Designing a minibinder for a carboxymuconolactone decarboxylase-like domain-containing protein

Target sequence: MTTTDKTPETPQSAHDHGPRMRLANLAPEFYKAMVGLDAAASKGLDPTLVDLIKIRASQINHCAFCVHMHTRDARKVGETEERINLLSAWEEASGFFTEKERAALALTEAVTVLTDGFVPDEVYQRAAAHFEEAELAQVIAAIIAINAWNRIGVSTRMVPGKA

Starting binder: SPYSAEEMRAARERQGRLKERQLELVLQILDAIAEGSEEGKARSRELAAELRRVTDAMDALEEEYGVAYRPGVLAVLFWEEVVREQ

The predicted pose of the binder on its target:
Amino acid sequence: MTTTDKTPETPQSAHDHGPRMRLANLAPEFYKAMVGLDAAASKGLDPTLVDLIKIRASQINHCAFCVHMHTRDARKVGETEERINLLSAWEEASGFFTEKERAALALTEAVTVLTDGFVPDEVYQRAAAHFEEAELAQVIAAIIAINAWNRIGVSTRMVPGKA
Amino acid sequence: SPYSAEEMRAARERQGRLKERQLELVLQILDAIAEGSEEGKARSRELAAELRRVTDAMDALEEEYGVAYRPGVLAVLFWEEVVREQ
């Protein structure tokens, strides 16, 4: 079968889409600030924990580009299919996530869906019990940074890359 | 791995330098785009070509030494999406 058959006159499916824009090309100064924010946000954190935060926030926000990229990155460095597959149900995944990871995941959900409880004191205190104060600040920063990337990805309809 | 501990350490150090270079190139590409000039566009394309070469070197290092890395949005987004637009 040939792969050269291109017919741009008629859309093939209502679900086929391309990105709305290339933000880096149109707002390069904003994008540069995002790159800097991303670099600062997870400094000093366990990279495995950062992967979980990024994947979970991206699932909640329905950012297909971000879910695809961050699960690929996690797998490349040794994250298991079991933990990736169970992440969307981490509360019931007994024995697959440490209490420190679960505390970070609870905080991730509360900060991501901010108006659904405004980060309850018990969620914050759970995280504070497992993270040094400076480390907890970086966890919060990482959650904020991935949420900002999720908003870029969804609002501009970024398509998961081939990478 | 068939490589010594010293060889593996050297591979990881080179990986680190390549990752730093990727970030530098991404920031330079964004600066070139921000100029909004034909000269800036031409420079962004040259920098994107260099970014591709650095990314290929990262992939080759990973393949040869098994030193896995997270490509991240910076490497994938820029040479797959931004370069094609330029």
């Amino acid at each position: 079968m040939t792969t050269t058959d291109k017919t741009p006159e008629t859309p093939q499916s209502a679900h086929d889409h391309g990105p709305r824009m290339r933000l880096a090309n149109l707002a390069p100064e904003f994008y540069k600030a995002m790159v800097g924010l991303d670099a600062a946000a997870s400094k000093g954190l366990d990279p495995t924990l950062v992967d979980l935060i990024k994947i979970r926030a991206s699932q909640i926000n329905h950012c297909a580009f971000c879910v695809h990229m961050h699960t690929r990155d996690a797998r490349k460095v040794g994250e298991t299919e079991e933990r990736i597959n169970l992440l969307s149900a981490w509360e019931e995944a007994s024995g697959f996530f440490t209490e420190k990871e679960r505390a970070a995941l609870a905080l991730t959900e509360a900060v991501t869906v901010l108006t659904d409880g405004f980060v309850p004191d018990e969620v914050y205190q759970r995280a504070a019990a497992h993270f040094e104060e400076a480390e907890l600040a970086q966890v919060i920063a990482a959650i904020i940074a991935i949420n900002a990337w999720n908003r870029i990805g969804v609002s501009t309809r970024m398509v998961p890359g081939k990478a | 791995s068939p490589y010594s501990a010293e060889e593996m350490r050297a591979a990881r150090e080179r990986q680190g330098r390549l990752k730093e270079r990727q970030l530098e190139l991404v920031l330079q590409i964004l600066d070139a785009i921000a100029e909004g000039s034909e000269e800036g566009k031409a420079r962004s394309r040259e920098l994107a070509a260099e970014l591709r070469r650095v990314t290929d070197a990262m992939d080759a290092l990973e393949e040869e030494y098994g030193v896995a890395y997270r490509p991240g949005v910076l490497a994938v987004l820029f040479w797959e999406e931004v370069v094609r637009e330029q």

All structures and binding outcomes here are computed predictions, not assay results.

1. Binder loop residue R70 touches target P47, D73 and V77 and forms a salt bridge with D51, while the binder's G72 backbone hydrogen-bonds to target D73. Does R70F/G72F enhance binding? No, it reduces predicted binding, so the starting design remains the reference, the best so far. F72 reaches target M69, H70 and W149, but the binder shifts and both polar links vanish. Added hydrophobic contact apparently cannot replace them.

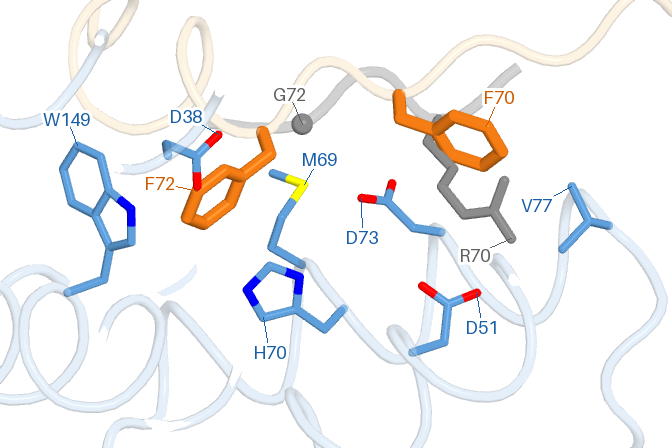
R70F/G72F, with old side chains gray, new ones orange and target residues, including D51, M69 and D73, blue. The close-ups each come from a single predicted structure, whose polar contacts are dashed; some don't hold up in repeat predictions, and the text doesn't count them.

2. Binder L27, in helix 1, rests against target K32 and V35, and loop residue A68 meets target V77. What does L27F/A68P mean for target engagement? Engagement is predicted to be stronger, and this variant becomes the reference. Both positions keep their partners, and binder V26 gains target V35. A broader side chain or a stiffer loop could be responsible.

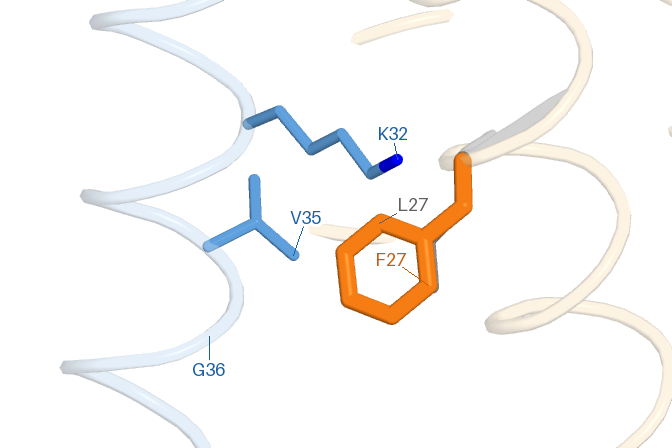
L27F beside target K32, V35 and G36.

3. Binder loop residue Y69 grazes target K76 and V77, while R84, in helix 3, contacts target R22. Suppose Y69Q/R84Y were introduced: what would happen to binding? It is predicted to weaken. Q69 makes a backbone hydrogen bond to target K76, but Y84 finds no lasting partner and binder P71 loses K76. These losses may outweigh the bond.

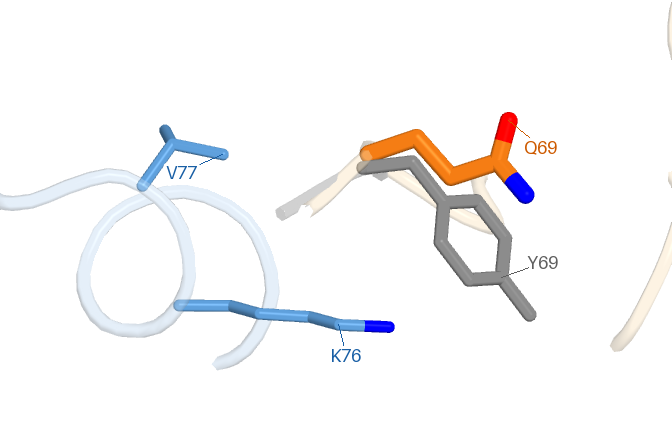
Y69Q beside target K76 and V77.

4. Binder I33, in helix 1, touches target N25 and P28, and V76, in helix 3, touches target F65 and M69. Does I33F/V76F weaken or strengthen binding? It weakens it, in the prediction. Both rings keep those partners, and F76 adds target W149 and M158, so the contacts alone do not explain the decline.

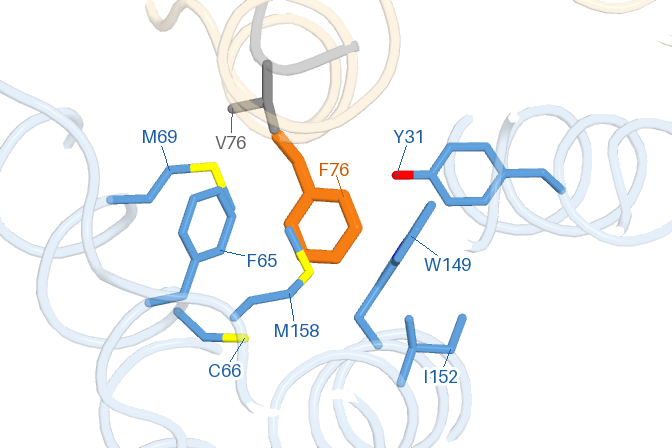
V76F among target F65, M69, W149 and M158.

5. Binder F27 lies against target K32 and V35, and R70 pairs with target D51. Which binds more tightly, the F27Y/R70G variant or the reference? The reference does, by a wide predicted margin. Y27 keeps the same neighbours, whereas G70 loses its hold and the bond from binder G72 to target D73 disappears. An unanchored, more flexible loop is the likelier cause.

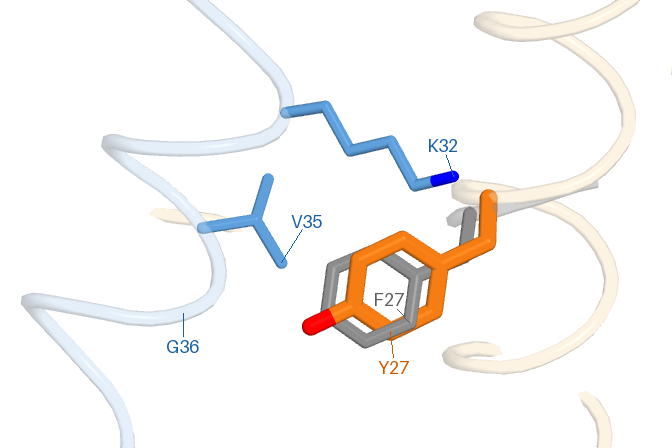
F27Y beside target K32, V35 and G36.

6. Binder A34, in helix 1, sits against target P28, and R84 against target R22. Does A34L/R84M enhance binding? No, modelled binding drops. L34 adds target E29, but M84 disengages, and binder L30, D31 and I33 each lose a contact. The larger leucine may unseat helix 1, though the lost arginine could also matter.

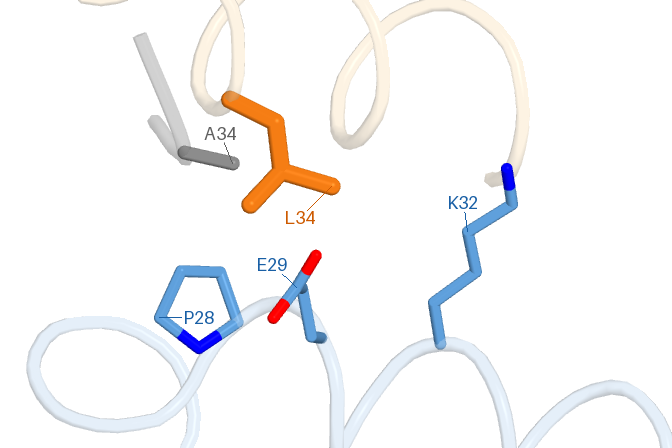
A34L near target P28, E29 and K32.

7. Binder V26, in helix 1, contacts target V35, while Y69 only brushes target K76 and V77. What consequence does V26W/Y69M have for engagement? Much weaker engagement is predicted. The new methionine stays peripheral, W26 makes no stable contact, and binder P71 loses target K76. Tryptophan may be too bulky for the space valine occupies.

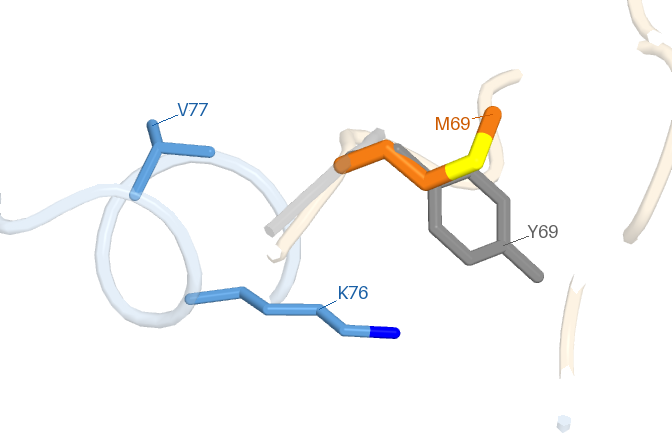
Y69M beside target K76 and V77.

8. In helix 1, binder L30 nestles among target P28, Y31 and K32, and A34 also meets P28. If L30E/A34I were introduced, how would binding respond? It would be expected to weaken. I34 adds target E29, but E30 loses target P28, and binder D31 stops packing against target K32. Charge probably suits this spot less well than leucine, and bulk at 34 may again interfere.

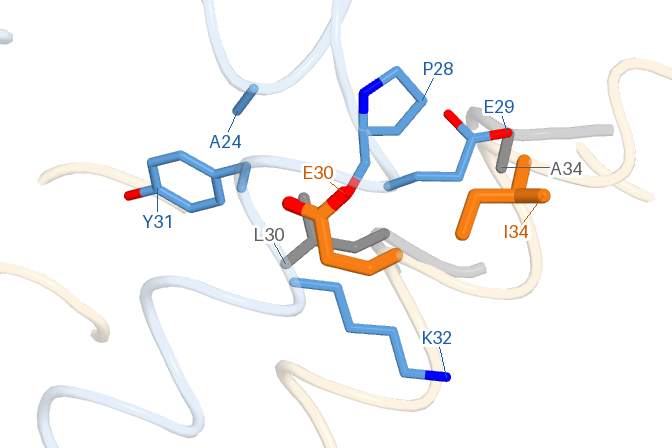
L30E/A34I near target P28, E29, Y31 and K32.

9. Binder R70 bridges to target D51, and neighbouring P71 leans on target K76. Does R70P/P71S weaken or strengthen binding? It sharply weakens predicted binding. P70 touches only target D73, to which S71 now hydrogen-bonds. These bonds seem a poor substitute for the salt bridge and the broader packing.

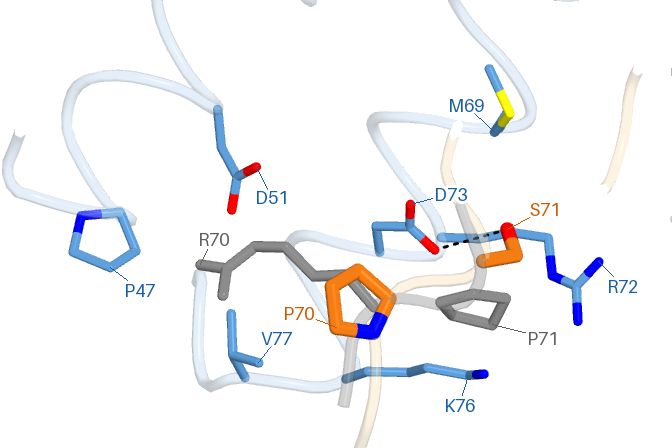
R70P/P71S with target P47, D51, D73 and K76.

10. Binder R70 spans target P47, D51, D73 and V77, while E80, in helix 3, skims target R22 and M158. Between R70H/E80L and the reference, which binds more tightly? The prediction favors the reference. L80 has no consistent contact, and the new histidine hydrogen-bonds to target D51 but misses P47. Shorter and mostly uncharged, it probably replaces arginine only in part.

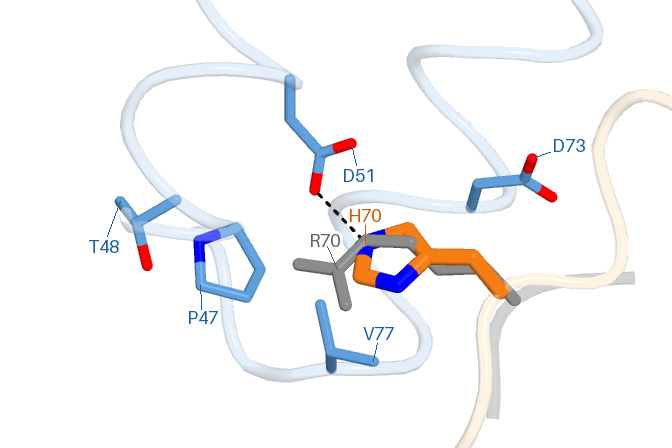
R70H with target P47, D51, D73 and V77.

11. Binder loop residue V73 touches target W149, and L77, in helix 3, touches target Y31. Does V73I/L77G enhance binding? Yes, predicted binding improves greatly, making this the new reference. I73 reaches target V35, D38, M69 and W149. G77 has no steady partner, but binder F78 gains target Y31 and M158, and L30 gains target A24. Isoleucine may fill its pocket better while glycine makes room for F78, though their contributions cannot be separated.

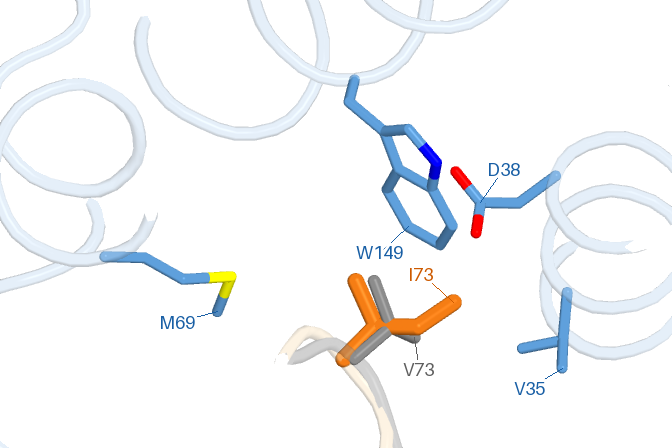
V73I among target V35, D38, M69 and W149.

12. Binder P71 contacts target K76, and W79, in helix 3, contacts target Y31. How should P71R/W79G affect engagement? Computed engagement is far weaker. R71 makes a backbone hydrogen bond to target D73 but lies near the positive target R72. G79 loses contact, and binder I73 and F78 shed partners. Charge repulsion, a looser loop and lost aromatic packing could all contribute.

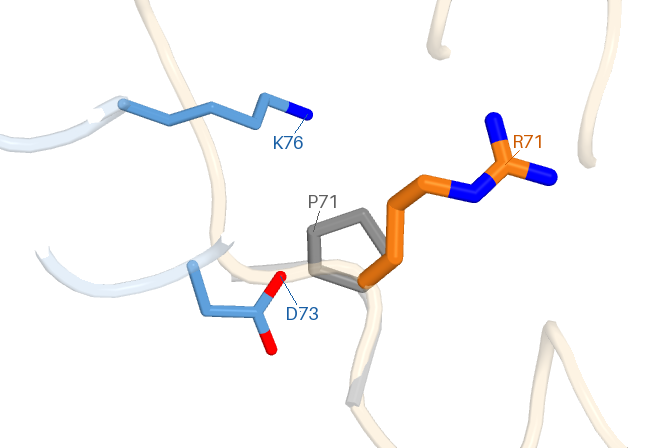
P71R beside target D73 and K76.

13. Binder L30 covers target A24, P28, Y31 and K32, while I73 meets target V35, D38, M69 and W149. Suppose L30M/I73L were introduced: what would binding do? It is predicted to weaken. M30 trades target A24 and P28 for V35, which both L73 and binder V26 lose. Side-chain shape appears to matter even when hydrophobic character is kept.

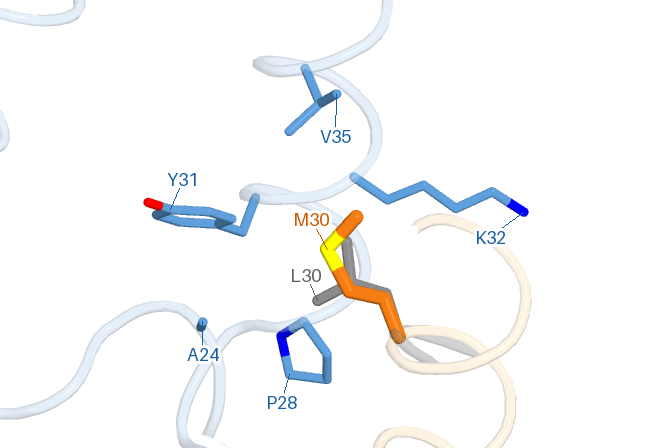
L30M with target A24, P28, Y31, K32 and V35.

14. Binder L30 has those same partners, and V82, in helix 3, touches target R22 and A24 and bonds through its backbone to N25. Does L30M/V82S weaken or strengthen binding? It weakens modelled binding. M30 again gives up target A24 and P28. S82 keeps the backbone bond but swaps packing for a hydrogen bond to target R22, which loses its salt bridge with binder E85. Either change could be costly.

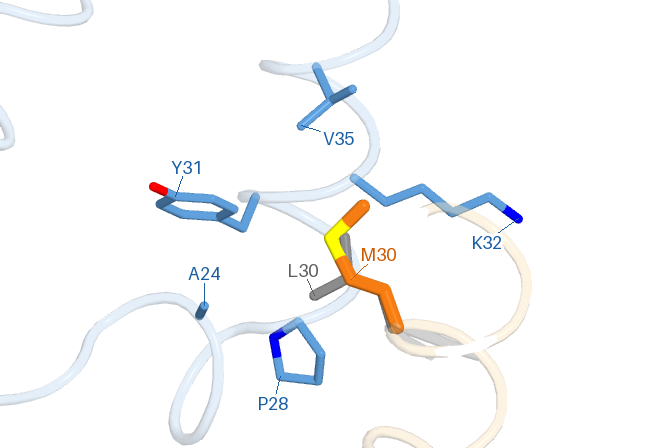
L30M near target A24, P28 and V35.

15. In helix 3, binder G77 has no regular partner, and F78 lies against target Y31 and M158. Which binds more tightly, G77E/F78Y or the reference? Neither; they look equivalent in the prediction, and the reference stays. E77 remains unengaged, while Y78 hydrogen-bonds to target Y31 and adds F65 and A163. The cost of stripping water from its hydroxyl may offset these gains.

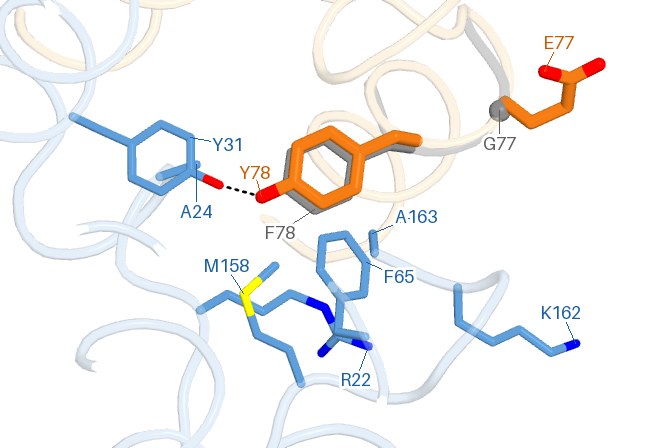
G77E/F78Y with target Y31, F65, M158 and A163.

The best design carries L27F/A68P/V73I/L77G and is predicted to bind far better than the start, with a confidently modelled interface: SPYSAEEMRAARERQGRLKERQLELVFQILDAIAEGSEEGKARSRELAAELRRVTDAMDALEEEYGVPYRPGILAVGFWEEVVREQ

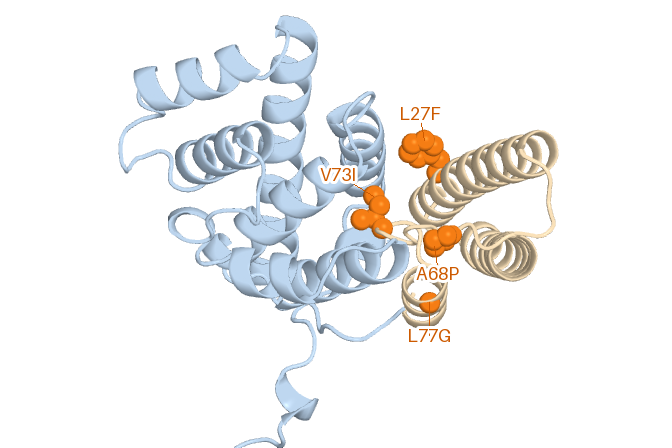
The final complex, with the target pale blue, the binder pale orange and side chains that differ from the start as orange spheres.

The predictions favor a binder that holds this target in three places. Helix 1 offers hydrophobic V26, F27, L30 and I33, plus a small A34, to the target surface from A24 to G36, while binder D31 pairs with target K32. The loop supplies arginine at 70 for target D51, glycine at 72 for a backbone bond to target D73, prolines at 68 and 71, and isoleucine at 73 for the pocket around target W149. Helix 3 sets aromatic F78 and W79 against target Y31, and V82 and acidic E81 and E85 around target R22, with no contact needed from position 77.

Because changes come in pairs, individual effects remain inferences. Still, the predictions argue against replacing binder R70 or L30, adding bulk at 26 or 34, putting positive charge near target R72, and trading close packing for extra hydrogen bonds.